# Substitutions in a minibinder against a Sutterella transcriptional regulator

A tryptophan on a short helix, with leucines and a phenylalanine nearby, marks the binding site on this target, a transcriptional regulator from Sutterella (possibly just one domain of it). Charged loops border this nonpolar patch. The binder is a helical protein of 72 residues.

Target sequence: MERATFKAVCEFFGSQKKTASALGVTPGAVNHVARGRKKLPLWWCLSIERLTGGAFSREALRPDVPWSAFDRQSVHEKPSWRPDARR

Starting binder: DEEEEEEDLNDPEVRRFLRRARRIYRRARREEPDELDVEERLFQRLIRLAREKGNRRLLRVAMRFVLFVFAQ

The two are predicted to dock like this:
Amino acid sequence: MERATFKAVCEFFGSQKKTASALGVTPGAVNHVARGRKKLPLWWCLSIERLTGGAFSREALRPDVPWSAFDRQSVHEKPSWRPDARR
Amino acid sequence: DEEEEEEDLNDPEVRRFLRRARRIYRRARREEPDELDVEERLFQRLIRLAREKGNRRLLRVAMRFVLFVFAQ
């Protein structure tokens, strides 16, 4: 199911290469997800929903994710609680 | 929003959860060669922990942590 939906996303953008360019990721990563080798990343779901104008919602892309616990907000907004996870 | 985030960070249970989340993330980064696997491992473990506590605040915090870490 998820694999078939993501393949439809690639058709929407025109190709796996174009999908990778739109998401800012490598074509190899897109191929792994399209083939079902890797799970579709959560942040890809947000970007796909935005870039497609809602044609592919985050809920449709990853129905196993509890999206209702998370308010719809821009991934570009930095939370004030950001820990120094990298330092 | 900012008020909700500040309230979350004042909760000792949230602080403990975030310390555990950071340790899980660092371990996943060391052990998983593929960034896609790092995110999925982190997501699955944090959601499981949050659900075990039955605390919707922790579930919200887990989602924000995963999305924030990878959506740079």

All structures and outcomes here are computed predictions, and none has been tested experimentally. Each mutant is built on the best design so far, called the current lead, and compared with it. The starting binder is the first lead.

## 1. Lysine in place of Glu5

Lysine in place of the binder's Glu5 is predicted to be a wash. Glu5, on the first helix, lies against the target's Pro79 and Trp81 and hydrogen-bonds to Ser80. Lysine gives these up and only grazes the target's Lys78 and Ser80. Since even a charge reversal goes unpunished, these contacts with the target's C-terminal stretch probably contribute little. The current lead stays.

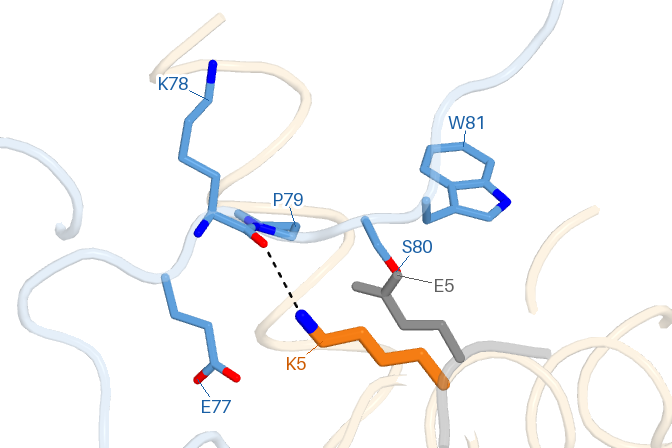
Lysine in place of binder Glu5 near target Lys78, Pro79, Ser80 and Trp81, with the old side chain gray, the new one orange and target residues blue. Only one of the repeated predictions is pictured each time, with dashes for its possible hydrogen bonds; the text counts only contacts that most of the models share.

## 2. Histidine in place of Met63

If histidine in place of the binder's Met63 is tested, it is expected to come out far behind the current lead. From the fourth helix, Met63 reaches the target's Leu42, Val65, Pro66, Trp67 and Phe70. Histidine keeps only Phe70.

The surroundings rearrange too. Binder Phe43 and Leu59 leave target Pro66, while binder Phe43 and Ile47 meet target Phe70 and binder Arg64 loses it. Binder Arg22 also picks up target Asp84. A flexible, nonpolar methionine can follow the contours of a hydrophobic hollow, which a rigid, polar ring probably cannot. Met63 is kept.

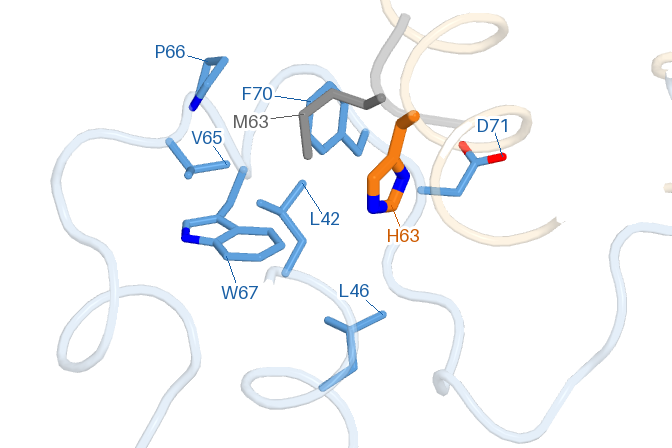
Histidine in place of binder Met63, with target Leu42, Val65, Pro66, Trp67 and Phe70.

## 3. Phenylalanine in place of Leu9

Predicted binding strength with phenylalanine in place of the binder's Leu9 seems level with the current lead's. Both side chains rest against the target's Trp81 from the first helix. The larger ring finds no further partner, so it apparently does the same job as leucine. The substitution is not carried forward.

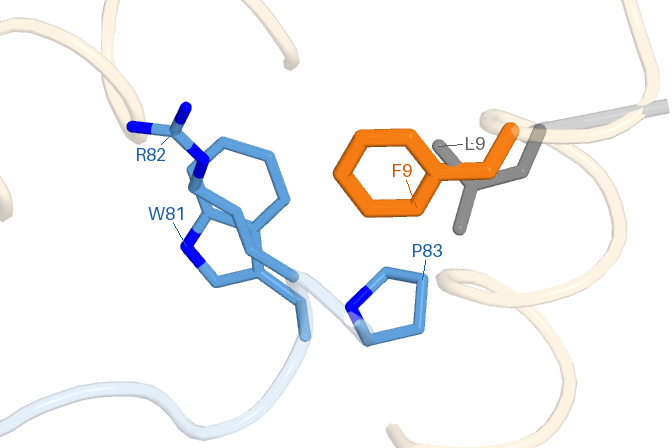
Phenylalanine in place of binder Leu9, beside target Trp81, Arg82 and Pro83.

## 4. Tryptophan in place of Glu4, leucine in place of Glu39

Tryptophan in place of the binder's Glu4, with leucine in place of its Glu39, is a probable large impairment in the model. In the lead, Glu4 on the first helix has no lasting contact with the target. Glu39, on the third helix, sits against target Pro41 and hydrogen-bonds to the backbone of target Leu42.

The mutant cannot be placed reliably on the target, so its contacts are unknown. A leucine side chain cannot form that hydrogen bond, which is a plausible cause, but the tryptophan may share the blame. Neither substitution is kept.

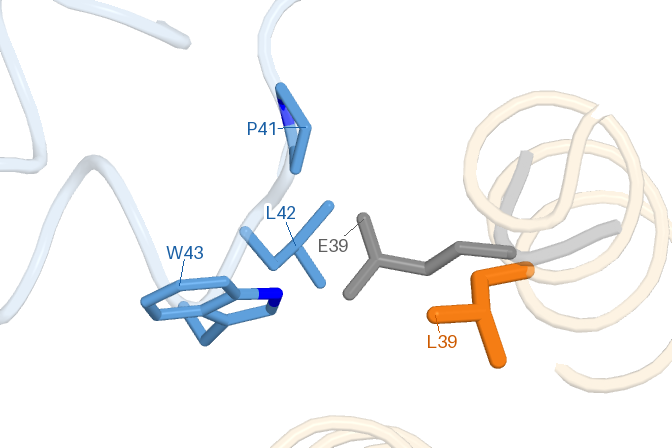
Leucine in place of binder Glu39, with the mutant overlaid on the earlier design's pose beside target Pro41, Leu42 and Trp43.

## 5. Arginine in place of Glu5, methionine in place of Glu40

With arginine in place of the binder's Glu5 and methionine in place of its Glu40, the mutant is predicted to finish far behind the current lead. Again the model settles on no trustworthy arrangement. In the lead, Glu40 on the third helix lies against target Lys39 and forms a salt bridge with target Arg62, although the like-charged target Asp64 is close.

Methionine would remove both the bridge and that repulsion. Because position 5 tolerates lysine, suspicion falls on the loss of Glu40, though neither substitution is tested alone. The lead is unchanged.

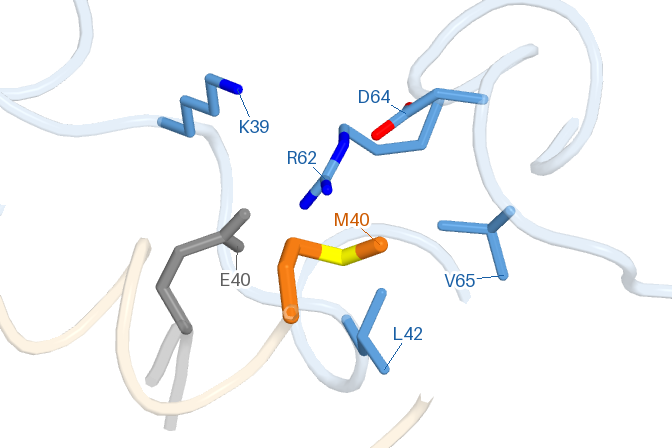
Methionine in place of binder Glu40, with target Lys39, Arg62 and Asp64.

## 6. Leucine in place of Phe68

Computed binding strength with leucine in place of the binder's Phe68 looks about equal to the current lead's. This fourth-helix residue trades target Pro79 for target Arg82 and Pro83, and binder Leu59 loses touch with target Pro66. Exchanging partners at no evident cost suggests that the target's C-terminal stretch offers no specific pocket for the ring. The lead stays as it is.

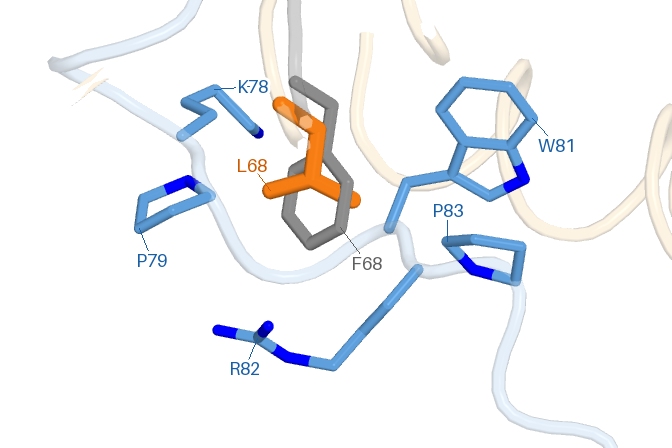
Leucine in place of binder Phe68, near target Pro79, Trp81, Arg82 and Pro83.

## 7. Threonine in place of Glu39, glutamine in place of Val69

Threonine in place of the binder's Glu39, with glutamine in place of its Val69, is a predicted impairment. Thr39 holds neither target Pro41 nor the backbone of target Leu42, and binder Asp37 no longer nestles against target Lys38. Position 69, on the fourth helix, makes no regular contact in either form.

Threonine is probably too short to reach where glutamate does. Both replacements of Glu39 so far fit a need for that hydrogen bond, but each comes with another substitution, and Gln69 could disturb the binder's own fold. Both substitutions are dropped.

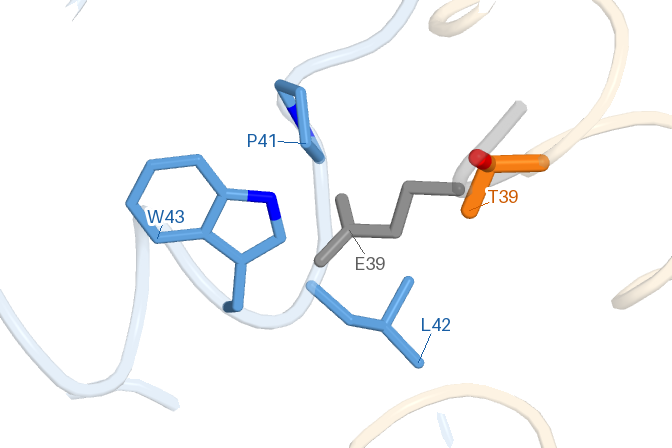
Threonine in place of binder Glu39, beside target Pro41, Leu42 and Trp43.

## 8. Alanine in place of Leu9, histidine in place of Phe65

If alanine replaces the binder's Leu9 and histidine its Phe65, the result is expected to trail the current lead by a wide margin. The original residues, on the first and fourth helices, both lean on target Trp81, and neither replacement does.

The binder also moves. Its Leu36 slides from target Ala29 toward His32 and Arg37, and its Asp34 loses target Lys38, salt bridge included. Less nonpolar bulk may weaken the hold on target Trp81 or loosen the binder's own helices, and the two substitutions cannot be judged separately. Neither is adopted.

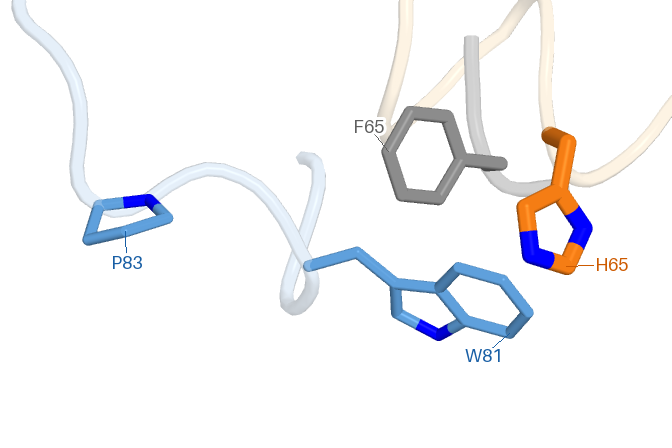
Histidine in place of binder Phe65, near target Trp81 and Pro83.

## 9. Phenylalanine in place of Leu67, valine in place of Phe70

Predicted binding seems weaker than the current lead's with phenylalanine in place of the binder's Leu67 and valine in place of its Phe70. Leu67, on the fourth helix, sits among the target's Leu42, Trp43, Leu46 and Phe70. Phenylalanine keeps them all and adds target Trp67.

At binder position 70, a backbone hydrogen bond to target Trp43 gives way to a packing contact, and binder Asp34 eases away from target Lys38. Crowding by the larger ring or the missing hydrogen bond could be responsible, so more contact need not mean a better fit. The lead stands.

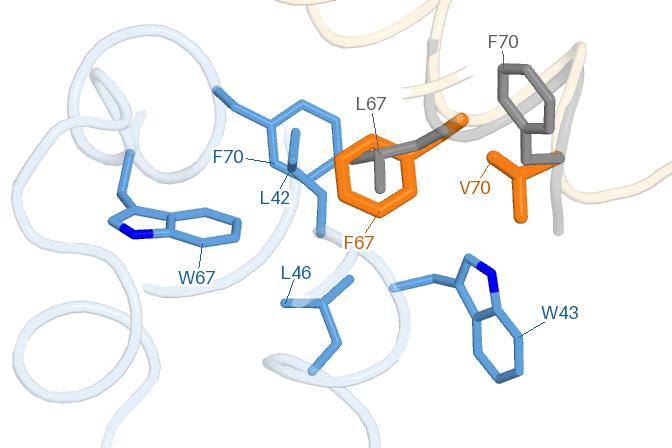
Phenylalanine and valine in place of binder Leu67 and Phe70, with the old binder overlaid on the new pose beside target Leu42, Trp43, Leu46, Trp67 and Phe70.

## 10. Tyrosine in place of Asp37 and of Gln72

Tyrosine in place of both the binder's Asp37 and its Gln72 is modelled as a large impairment. Asp37, on the third helix, lies against target Lys38 and forms a salt bridge with it, whereas the uncharged tyrosine only brushes that lysine. At the binder's C-terminus, Gln72 skims target Arg82, and tyrosine skims target Lys78 as well. The lost charge pair is the likelier cause, though it is not isolated. Both tyrosines are discarded.

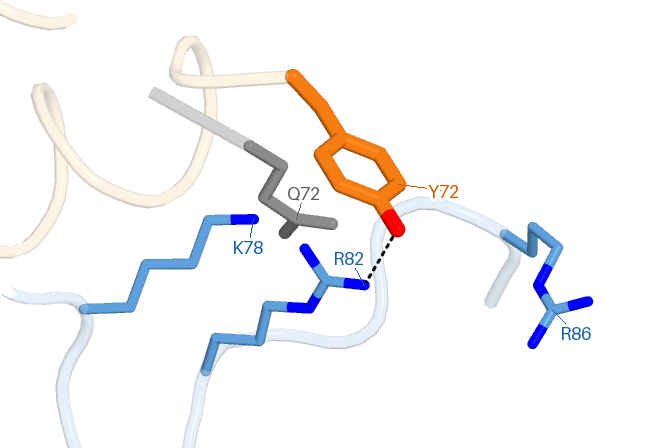
Tyrosine in place of binder Gln72, near target Lys78, Arg82 and Arg86.

## 11. Leucine in place of Ile47, histidine in place of Phe68

With leucine in place of the binder's Ile47 and histidine in place of its Phe68, the mutant is predicted to come out ahead of the current lead. On the third helix, Ile47 hardly reaches target Pro66, while leucine settles against it. His68 lets go of target Pro79 and finds no regular partner. Binder Ala71 now meets target Trp43, but binder Phe43 and Leu59 lose target Pro66, and binder Met63 loses target Leu42.

Leucine branches farther from the backbone and suits helices better than isoleucine, which may help. Releasing the target's C-terminal stretch might help too, so neither substitution gets sole credit. Both are carried forward in the new lead.

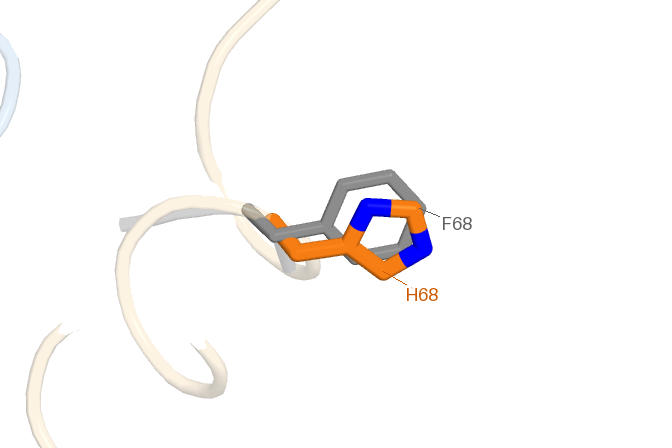
Histidine in place of binder Phe68, with the old binder overlaid on the new pose and no target residue near enough to draw.

## 12. Glutamine in place of Arg60, threonine in place of Leu67

Computed binding strength falls far below the current lead's with glutamine in place of the binder's Arg60 and threonine in place of its Leu67. On the fourth helix, Arg60 only grazes target Ala69 and Phe70, and glutamine gains a hydrogen bond to the backbone of that alanine. Thr67 retains target Leu42 and Leu46 but loses target Trp43 and Phe70. A small, polar side chain probably underfills this hydrophobic pocket, outweighing any benefit from the new bond. Neither substitution is retained.

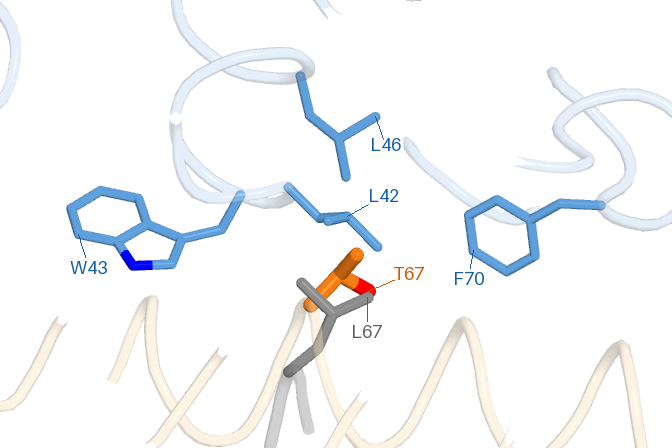
Threonine in place of binder Leu67, among target Leu42, Trp43, Leu46 and Phe70.

## 13. Tyrosine in place of Leu67

Tyrosine in place of the binder's Leu67 is a predicted large impairment. The ring still meets the target's Trp43, Leu46 and Phe70, but it loses target Leu42. As the only substitution, it shows directly that this position is sensitive. Taken with the phenylalanine and threonine mutants, it suggests a pocket suited to a medium-sized aliphatic side chain, with little tolerance for a ring or a hydroxyl. Leu67 stays.

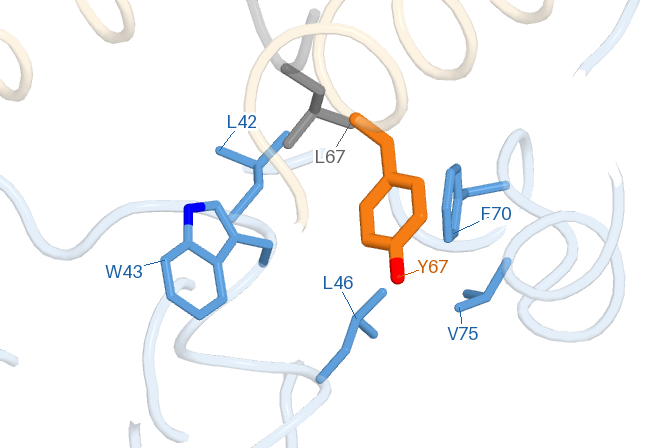
Tyrosine in place of binder Leu67, with target Leu42, Trp43, Leu46, Phe70 and Val75.

## 14. Aspartate in place of Arg56, histidine in place of Met63

If aspartate in place of the binder's Arg56 is tested together with histidine in place of its Met63, the pair is expected to land far behind the current lead. Arg56, on the fourth helix, hydrogen-bonds to target Ser68 and rests on target Ala69, and the short aspartate does neither. His63 again keeps only target Phe70, giving up Val65, Pro66 and Trp67.

The binder changes position. Its Leu67 loses target Leu42 and Phe70, its Phe43 gains target Phe70, and its own Phe70 loses the backbone hydrogen bond to target Trp43. His63 alone is very costly in mutant 2 and may suffice here, leaving the effect of Asp56 uncertain. The lead is retained.

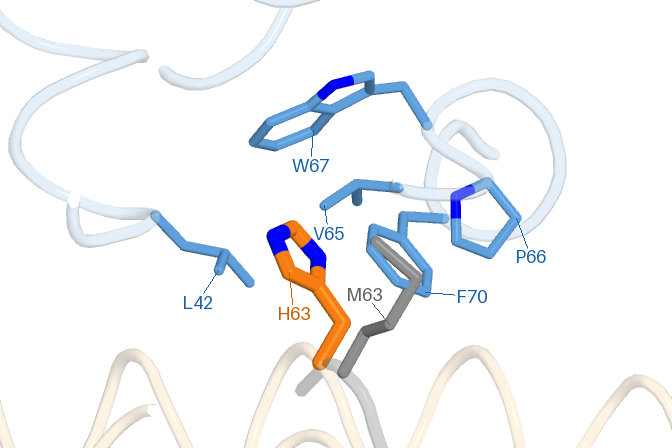
Histidine in place of binder Met63, among target Leu42, Val65, Pro66, Trp67 and Phe70.

## 15. Methionine in place of Glu3, lysine in place of Gln44

Predicted binding strength seems lower than the current lead's with methionine in place of the binder's Glu3 and lysine in place of its Gln44. Position 3, on the first helix, has no consistent target contact before or after. Gln44, on the third helix, lightly brushes target Arg62 and Asp64, and lysine does not. These small contact changes do not explain the result. Both substitutions are left behind.

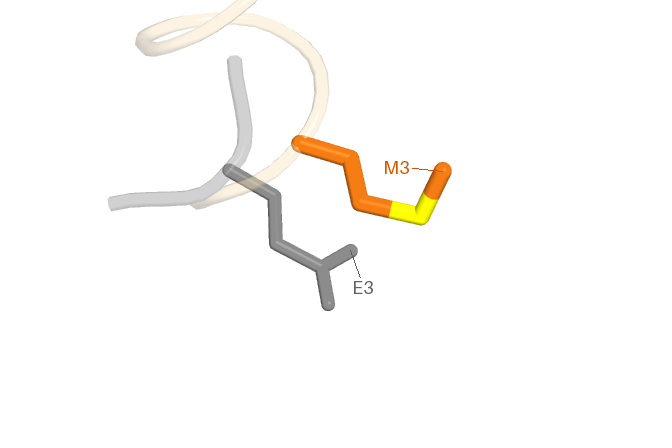
Methionine in place of binder Glu3, with the old binder overlaid on the new pose and no target residue within drawing range.

## 16. Proline in place of Gln72

Proline in place of the binder's Gln72 is a probable improvement in the model. In the current lead, this terminal glutamine has no stable partner. Proline lies against target Trp43, although binder Asp34 loses its salt bridge with target Lys38. Proline rings often stack well on tryptophan, and the restricted backbone may also steady the chain end. The substitution is carried forward.

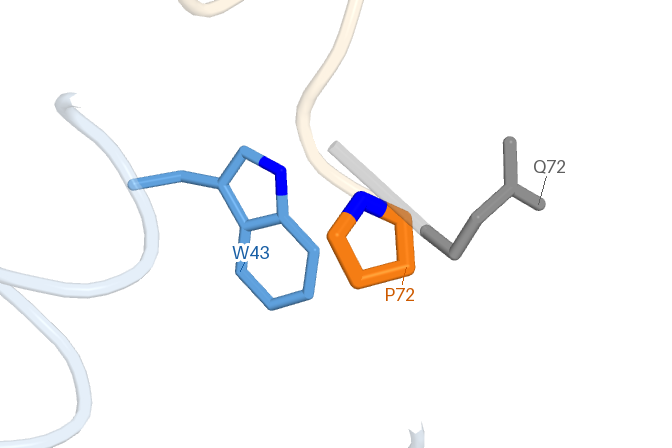
Proline in place of binder Gln72, beside target Trp43.

## The final design

Mutant 16 is the best design overall, carrying Leu47, His68 and Pro72. It is predicted to bind far better than the starting binder, and its interface is modelled with confidence.

Final binder: DEEEEEEDLNDPEVRRFLRRARRIYRRARREEPDELDVEERLFQRLLRLAREKGNRRLLRVAMRFVLHVFAP

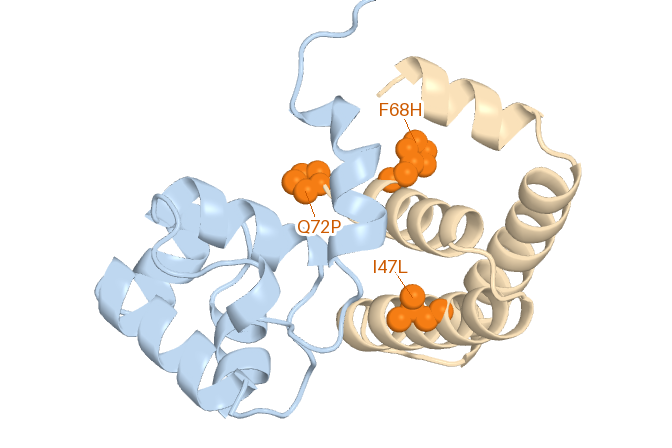
The whole final complex, with the target pale blue, the binder pale orange and the side chains that differ from the start as orange spheres.

## What this target wants from a binder

The predictions favor a close, nonpolar fit from the binder's fourth helix. A flexible methionine at position 63 lies across target Val65, Pro66, Trp67 and Phe70, and a leucine at 67 sits among target Leu42, Trp43, Leu46 and Phe70. Histidine at 63 and tyrosine at 67 are the clearest things to avoid. Threonine and phenylalanine at 67 also fare poorly, though only in double mutants.

Around this core, the predictions favor covering target Trp43 with the binder's C-terminus, through proline at 72, alongside Ala71 and the backbone hydrogen bond from binder Phe70. Leucine at 47, against target Pro66, is favored in combination with histidine at 68.

On the third helix, acidic side chains appear worth keeping: Asp37 for target Lys38, Glu39 for the backbone of target Leu42, and Glu40 for target Arg62. Every mutant that removes one is predicted to bind less well, although each also carries another substitution.

The target's C-terminal stretch seems to matter less, since binder positions 5, 9 and 68 each accept a substitution and the final interface does without it. Even so, the predictions argue against removing the nonpolar bulk at binder positions 9 and 65 together.